# Substitutions in a nanobody against phosphoribosylglycinamide formyltransferase

Target, phosphoribosylglycinamide formyltransferase from Actinomycetota: MLKIRQICLNFPETEERLNHGMPAFAVKNRSAFVFVQESKQRKNASIWFKALREVQEELIEQDPDRFFAPPYLGPAGWAGLRLDIDLDWSEVAQAMEEAWRLVAPKRAIKELDEATL

Starting nanobody, numbered sequentially along the chain: QLQLVESGGGLVQAGGSMRLSCAASGSFFGVIMGWHRQAPGKQRELVAAIGIDVTKYDDSVKGRFTISRDNTKNTVYLQMNSLKVEDTAVYYCARVIVGVDGVEVYWGQGTQVTVSS

Structure prediction before any mutation:
């Protein structure tokens, strides 16, 4: 949880919100690109992140043990990643950045590109 | 888990051409990728970088080198034309990620390019 927050808040114009009592990360004045989800009944945690359908399908096909189509958002191409496993944090960071880029304004994308080139 | 594997280096005559490839392992292809080189006795220097909507080239290679990417194969390429002896160096693929501690750079192992007169 702490590492996901740290990654997401490193993106320009990004803020933390609460969604049904759980953290979500969104671009200011725009939609969320990741939701943190916990299930007490399943005793697990996951993140649901915005993706292109082609990316969602590739992730699930190649690694269905880790990636899934979340409720409600899966039909729109969002992907889920289990957090109750050993995580590759460079992979999580990449997923968060790609999700952020799908919702961010062009000015914020340019700011990030200039800082990382 | 994230690994970068360069290929395509070797010996080439001056005036010749060569294409380097860098395959990224993992489920995600980075959004900022680049090539650096280190000649004997010199510091490692940027050759070319590619983002989503931007490319950047060192002045010494403009017009001769072209960076490109194939996101379906998680591969970035460096097409090197009109090679000169001063292009002799170890070429390193690099990937830039916005991670927990901010901007993080991951390096490949390098591939030797030798340009003979």
């Amino acid at each position: 949880m702490l590492k996901i927050r740290q990654i997401c808040l490193n993106f320009p114009e990004t803020e933390e919100r609460l969604n049904h009592g759980m953290p979500a990360f969104a671009v200011k004045n725009r939609s969320a690109f990741v939701f943190v989800q916990e299930s007490k009944q399943r005793k697990n945690a996951s993140i649901w992140f915005k993706a292109l359908r082609e990316v969602q399908e590739e992730l699930i096909e190649q690694d269905p043990d880790r990636f899934f189509a979340p409720p409600y958002l899966g039909p729109a191409g969002w992907a889920g990643l289990r957090l109750d496993i050993d995580l590759d944090w460079s992979e999580v960071a990449q997923a968060m950045e790609e999700a952020w880029r799908l919702v961010a304004p062009k000015r914020a994308i340019k700011e990030l590109d200039e800082a990382t080139l | 888990q994230l690994q970068l594997v360069e290929s395509g280096g070797g010996l080439v005559q001056a005036g010749g051409s060569m294409r380097l490839s860098c395959a990224a392992s993992g489920s995600f292809f980075g959004v900022i990728m680049g090539w650096h080189r280190q000649a004997p006795g010199k510091q490692r220097e940027l050759v070319a970088a590619i983002g989503i909507d931007v490319t950047k080239y060192d002045d010494s290679v403009k017009g001769r080198f072209t960076i490109s990417r194939d996101n379906t194969k998680n591969t970035v390429y460096l097409q090197m034309n009109s090679l000169k002896v001063e292009d002799t160096a170890v070429y390193y693929c690099a990937r830039v990620i916005v991670g927990v501690d901010g901007v993080e750079v991951y390096w490949g192992q390098g591939t030797q390019v030798t340009v003979s007169s």

Every structure and outcome described here was computed, and none was measured.

Trial 1. The substitution I32L was predicted to impair binding relative to the starting design. In CDR1, binder I32 had rested against target T116 and L117, whereas the leucine variant could not be placed reliably. The two side chains are the same size, so shape probably mattered.

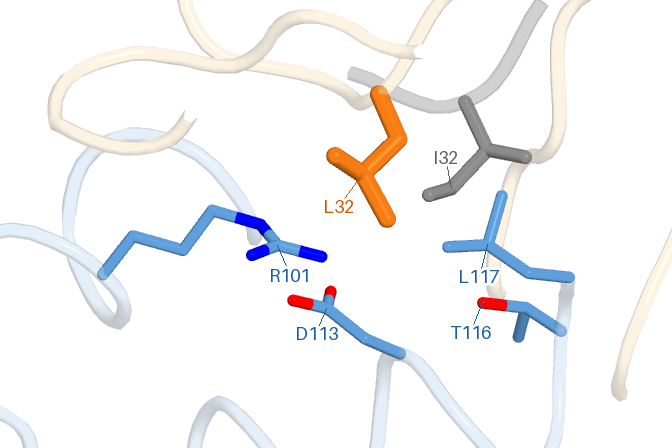
I32L beside target R101, D113, T116 and L117, with the old side chain gray, the new one orange and target residues blue. In every panel, a dashed line is a polar contact in that particular model; the text follows the consensus of the predictions, so the two can differ.

Trial 2. V100T, in CDR3, was inferior to the start by the score. The valine had lain against target K3, Q6 and I7. Threonine keeps that shape but trades a methyl for a hydroxyl, which may have weakened nonpolar packing, although no dependable structure was available to show it.

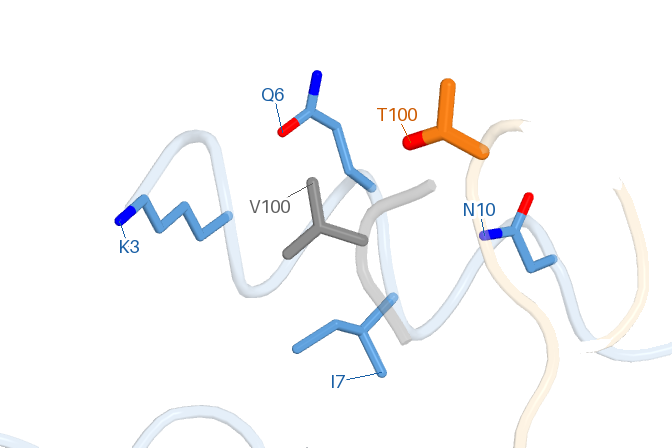
V100T laid onto the earlier pose, with target K3, Q6, I7 and N10.

Trial 3. With F28L, predicted binding was impaired. The CDR1 ring had touched target F49, L59, E91, Q94 and A95. Leucine's placement was uncertain, but a smaller, nonaromatic side chain would plausibly cover less of this broad patch.

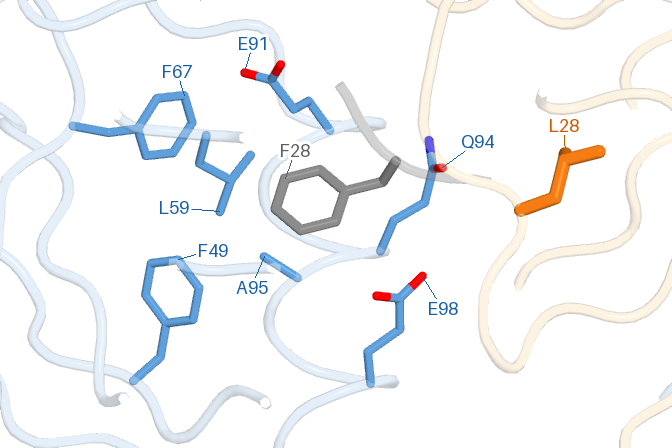
F28L laid onto the earlier pose, near target F49, L59, E91, Q94 and A95.

Trial 4. A49F/I52L/Y106A scored as inferior to the start. In CDR2, A49 had grazed target L117 and I52 had met target R101, while Y106 in CDR3 had leaned on target S90. Crowding or lost packing could have been responsible, but the unreliable model did not distinguish them.

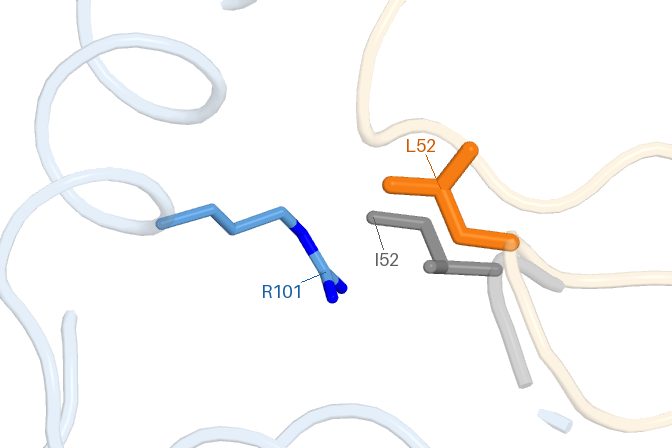
I52L laid onto the earlier pose, with target R101.

Trial 5. F28V/D101E was predicted to impair binding, leaving the start as the best design so far. Binder D101, in CDR3, had made no lasting contact, so losing the F28 ring from the patch around target F49 and L59 seemed the likelier cause. That inference agreed with trial 3, though the new contacts were unresolved.

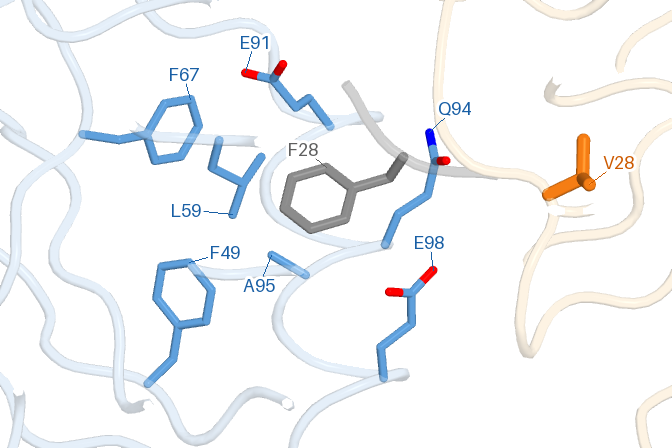
F28V laid onto the earlier pose, near target F49, L59, E91, Q94 and A95.

Trial 6. I32V was predicted to improve binding and was carried forward. Valine kept the contact with target L117 and met D113 in place of T116. Elsewhere, binder A49 settled against target L117, and binder I97 reached target A93. Being one carbon smaller than isoleucine or leucine, valine may have let the surfaces sit closer.

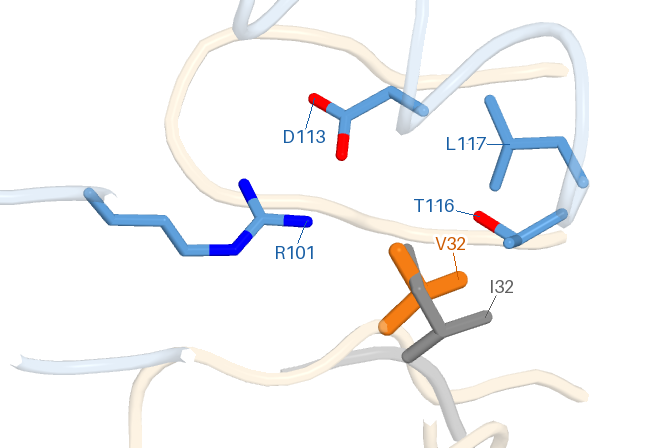
I32V with target R101, D113, T116 and L117.

Trial 7. V32I/G51I/I97L was far inferior by the score to the I32V design. It undid the favorable valine, added bulk where CDR2 G51 had skimmed target D113, and reshaped CDR3 I97, which had lain against target A93 and Q94. No trustworthy complex emerged, and each substitution's share remained unknown.

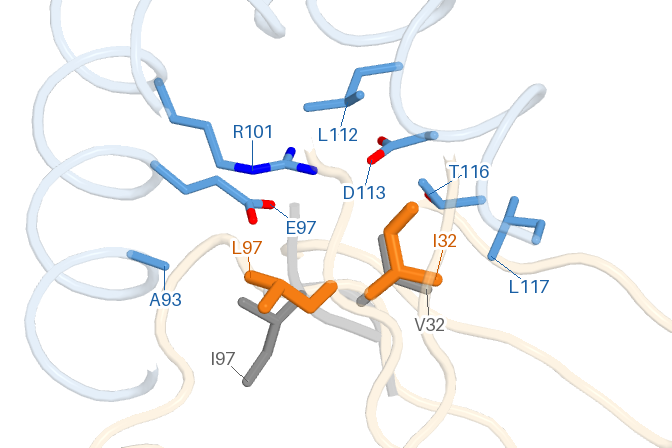
V32I/I97L laid onto the earlier pose, near target A93, E97, D113 and L117.

Trial 8. G99R greatly impaired predicted binding. The backbone of this CDR3 glycine had formed a hydrogen bond with target N10. Glycine fits tight spaces and permits unusual backbone angles, so arginine may have crowded the site or distorted the loop. Its own placement was doubtful.

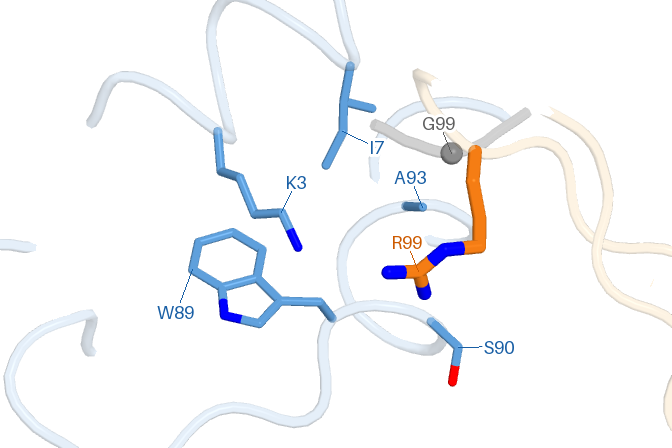
G99R with target K3, I7, W89, S90 and A93.

Trial 9. A49P/R95N/G99A was much inferior by the score. Binder A49 had touched target L117, while R95 and G99 in CDR3 had hydrogen-bonded to target Q94 and N10, respectively. Proline restricts the backbone, asparagine lacks arginine's reach, and alanine is less flexible than glycine. Without a settled structure, all remained possible causes.

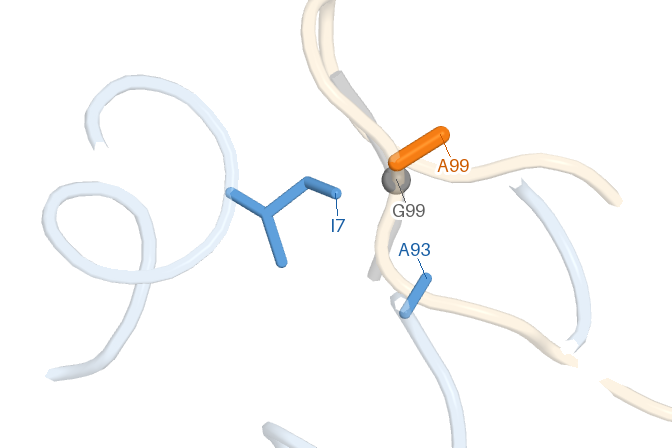
G99A laid onto the earlier pose, with target I7 and A93.

Trial 10. D53N/V98N was predicted to impair binding. In CDR2, D53 had only brushed target K106 and D113, but V98 in CDR3 had nestled against target N10, F11 and L112. A polar amide probably suited that largely hydrophobic patch poorly, although V98N was neither tried alone nor modelled with confidence.

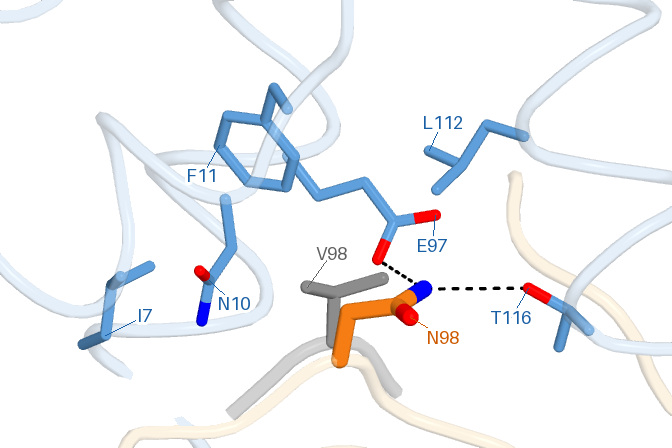
V98N with target I7, N10, F11, E97, L112 and T116.

Trial 11. By the score, S27D/V32L/R95K was inferior to the best design so far. In CDR1, S27 had sat loosely near target E58, which might repel aspartate. Leucine at binder position 32 had already fared poorly, and lysine might not preserve the hydrogen bond from R95 to target Q94. The model was too uncertain to check these ideas.

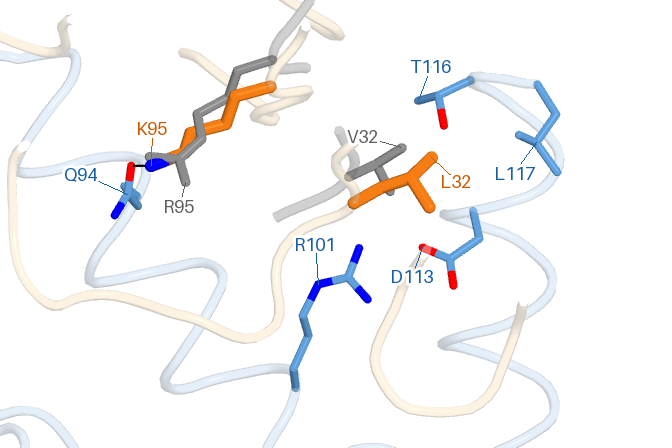
V32L/R95K with target Q94, R101, D113, T116 and L117.

Trial 12. V32I/I50L sharply impaired predicted binding. Restoring isoleucine beside target D113 and L117 presumably gave up the gain of trial 6. Binder I50, in CDR2, had hardly reached target L117, and the variant had no clear placement, so the contacts did not explain the size of the loss.

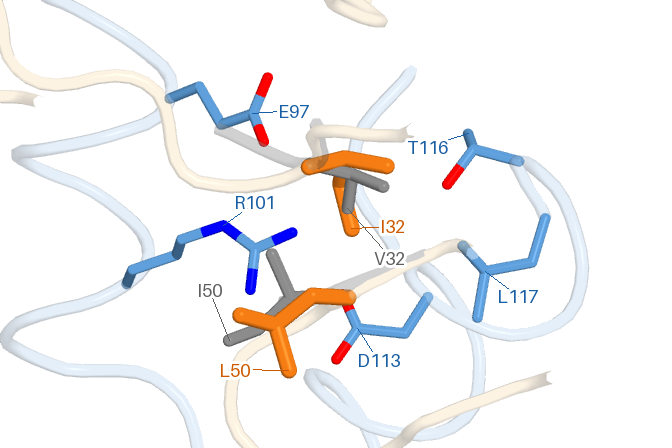
V32I/I50L with target E97, R101, D113, T116 and L117.

Trial 13. V31Y/V32L/G102T came out far inferior by the score. All three residues grew: V31 in CDR1 had touched target E97, V32 had met target D113 and L117, and G102 in CDR3 had grazed target N10. Given the accompanying changes and an unresolved complex, the result said little about tyrosine itself.

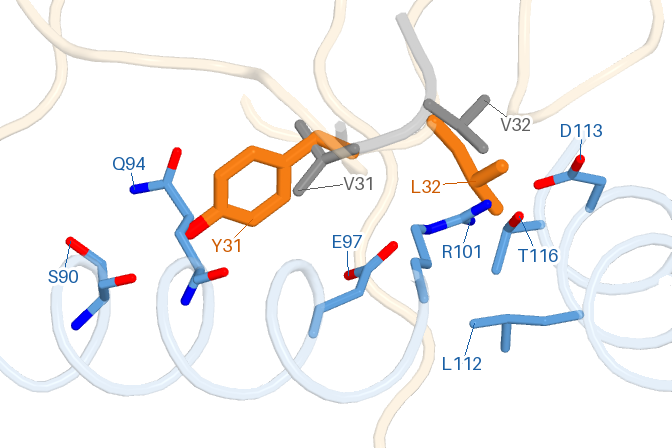
V31Y/V32L laid onto the earlier pose, near target Q94, E97, R101 and D113.

Trial 14. F29L was predicted to impair binding severely. This CDR1 phenylalanine had rested on target V55, with its backbone hydrogen-bonded to target E98. Leucine offers the same backbone groups, so the ring may have supplied packing or held the loop in shape. The variant's contacts could not be established.

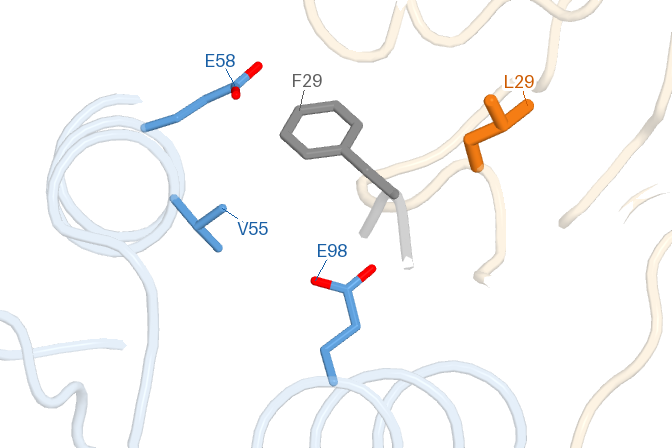
F29L laid onto the earlier pose, with target V55, E58 and E98.

Trial 15. S27R/V31F/V103R was far superior by the score and joined I32V in the best design so far. Where serine had made only glancing contact, R27 lay against target E58 and L59 and formed a salt bridge with E58. F31 kept valine's contact with target E97 and extended to E98 and R101. In CDR3, R103 still touched target T116 and added a hydrogen bond to its backbone. Binder I97 shifted from target A93 to S90, while binder A49 and I52 lost their packing against target L117 and R101, respectively. Positive charge and a broader ring plausibly suited this glutamate-rich surface, but no single substitution could be credited.

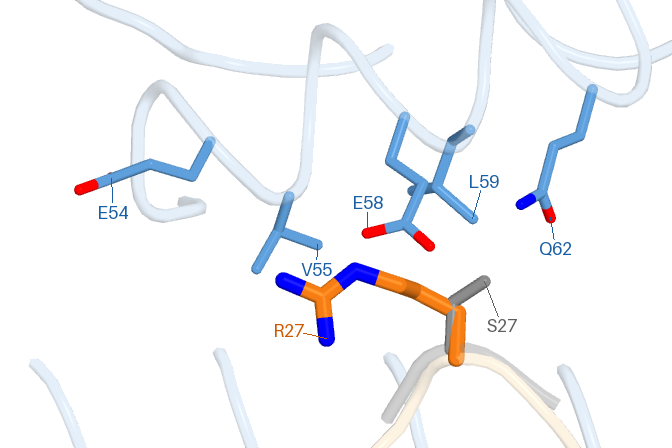
S27R with target E54, V55, E58, L59 and Q62.

Trial 16. R27N/V96I/G102A was predicted to impair binding greatly relative to that design. The shorter, neutral N27 touched target V55 and lost the salt bridge to E58. In CDR3, I96 met target T116 as valine had, A102 made no stable contact, and the backbone hydrogen bond from G99 to target N10 disappeared. Either lost polar interaction could have contributed.

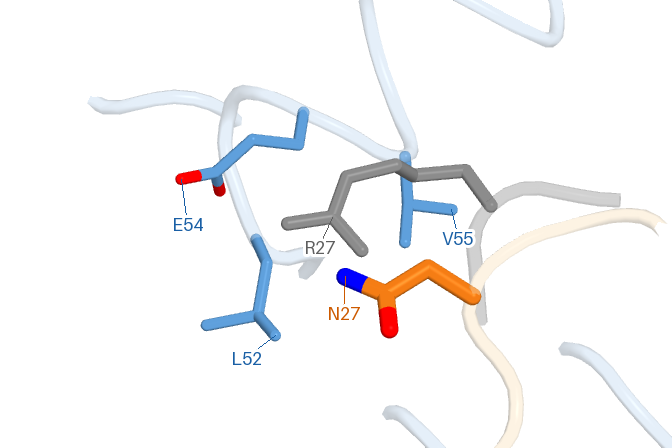
R27N with the old binder laid onto the new pose, beside target L52, E54 and V55.

Trial 17. I52V/I97T was superior by the score to the trial 15 design and was kept. V52 preserved isoleucine's packing against target I109 and its backbone hydrogen bond to D113. T97 gave up target S90 and Q94 and only brushed E97. Meanwhile, binder R27 moved its salt bridge from target E58 to E98, binder V54 gained target E114, binder V100 gained target W89, and binder F28 left target L59. The smaller side chains may have let the interface resettle, since their own contacts did not explain the gain.

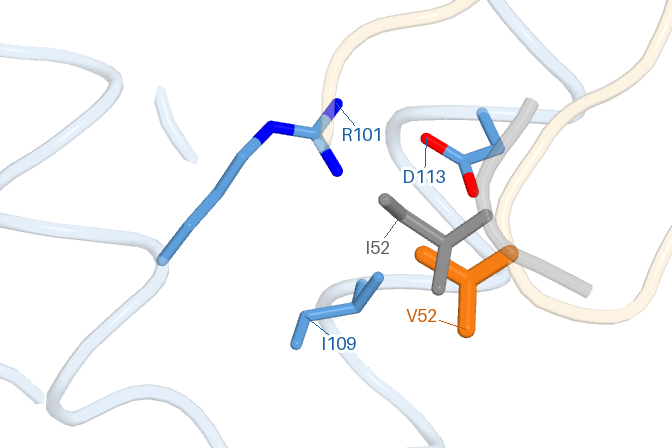
I52V with target R101, I109 and D113.

The best design overall carried S27R/V31F/I32V/I52V/I97T/V103R. It was far superior to the start by the score, and its interface was predicted with confidence.

Final nanobody: QLQLVESGGGLVQAGGSMRLSCAASGRFFGFVMGWHRQAPGKQRELVAAIGVDVTKYDDSVKGRFTISRDNTKNTVYLQMNSLKVEDTAVYYCARVTVGVDGREVYWGQGTQVTVSS

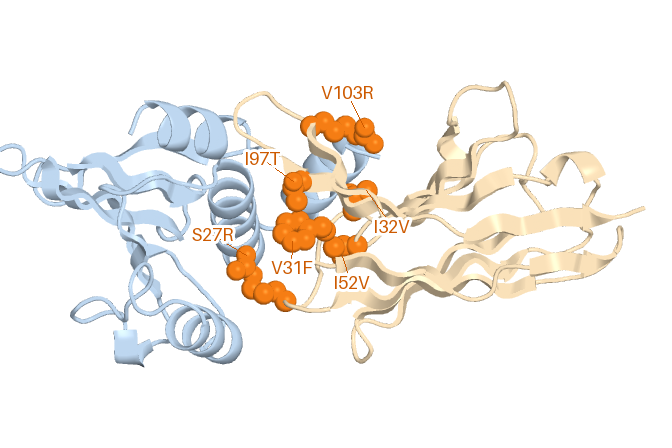
The final complex, with the target pale blue, the binder pale orange and side chains that differ from the start as orange spheres.

In CDR1, the predictions favored a small valine at 32 against target D113 and L117, arginine at 27 within reach of target glutamates, and phenylalanine at 31 across target Q94, E97 and E98. In CDR2, they favored compact hydrophobic residues, with V52 on target I109 and V54 on target K110, E114 and L117. In CDR3, they favored nonpolar V98 on target F11 and L112 and V100 on target I7 and W89, alongside hydrogen bonds from R95, R103 and E104 to target Q94, T116 and S90, respectively. Support for R27, F31 and R103 came only as a group, as did that for V52 and T97.

The predictions argued against larger aliphatic residues at binder position 32, arginine in place of G99, and polar replacements at 100 and probably 98. They also favored keeping the rings of F28 and F29, although neither was among the final design's main contacts.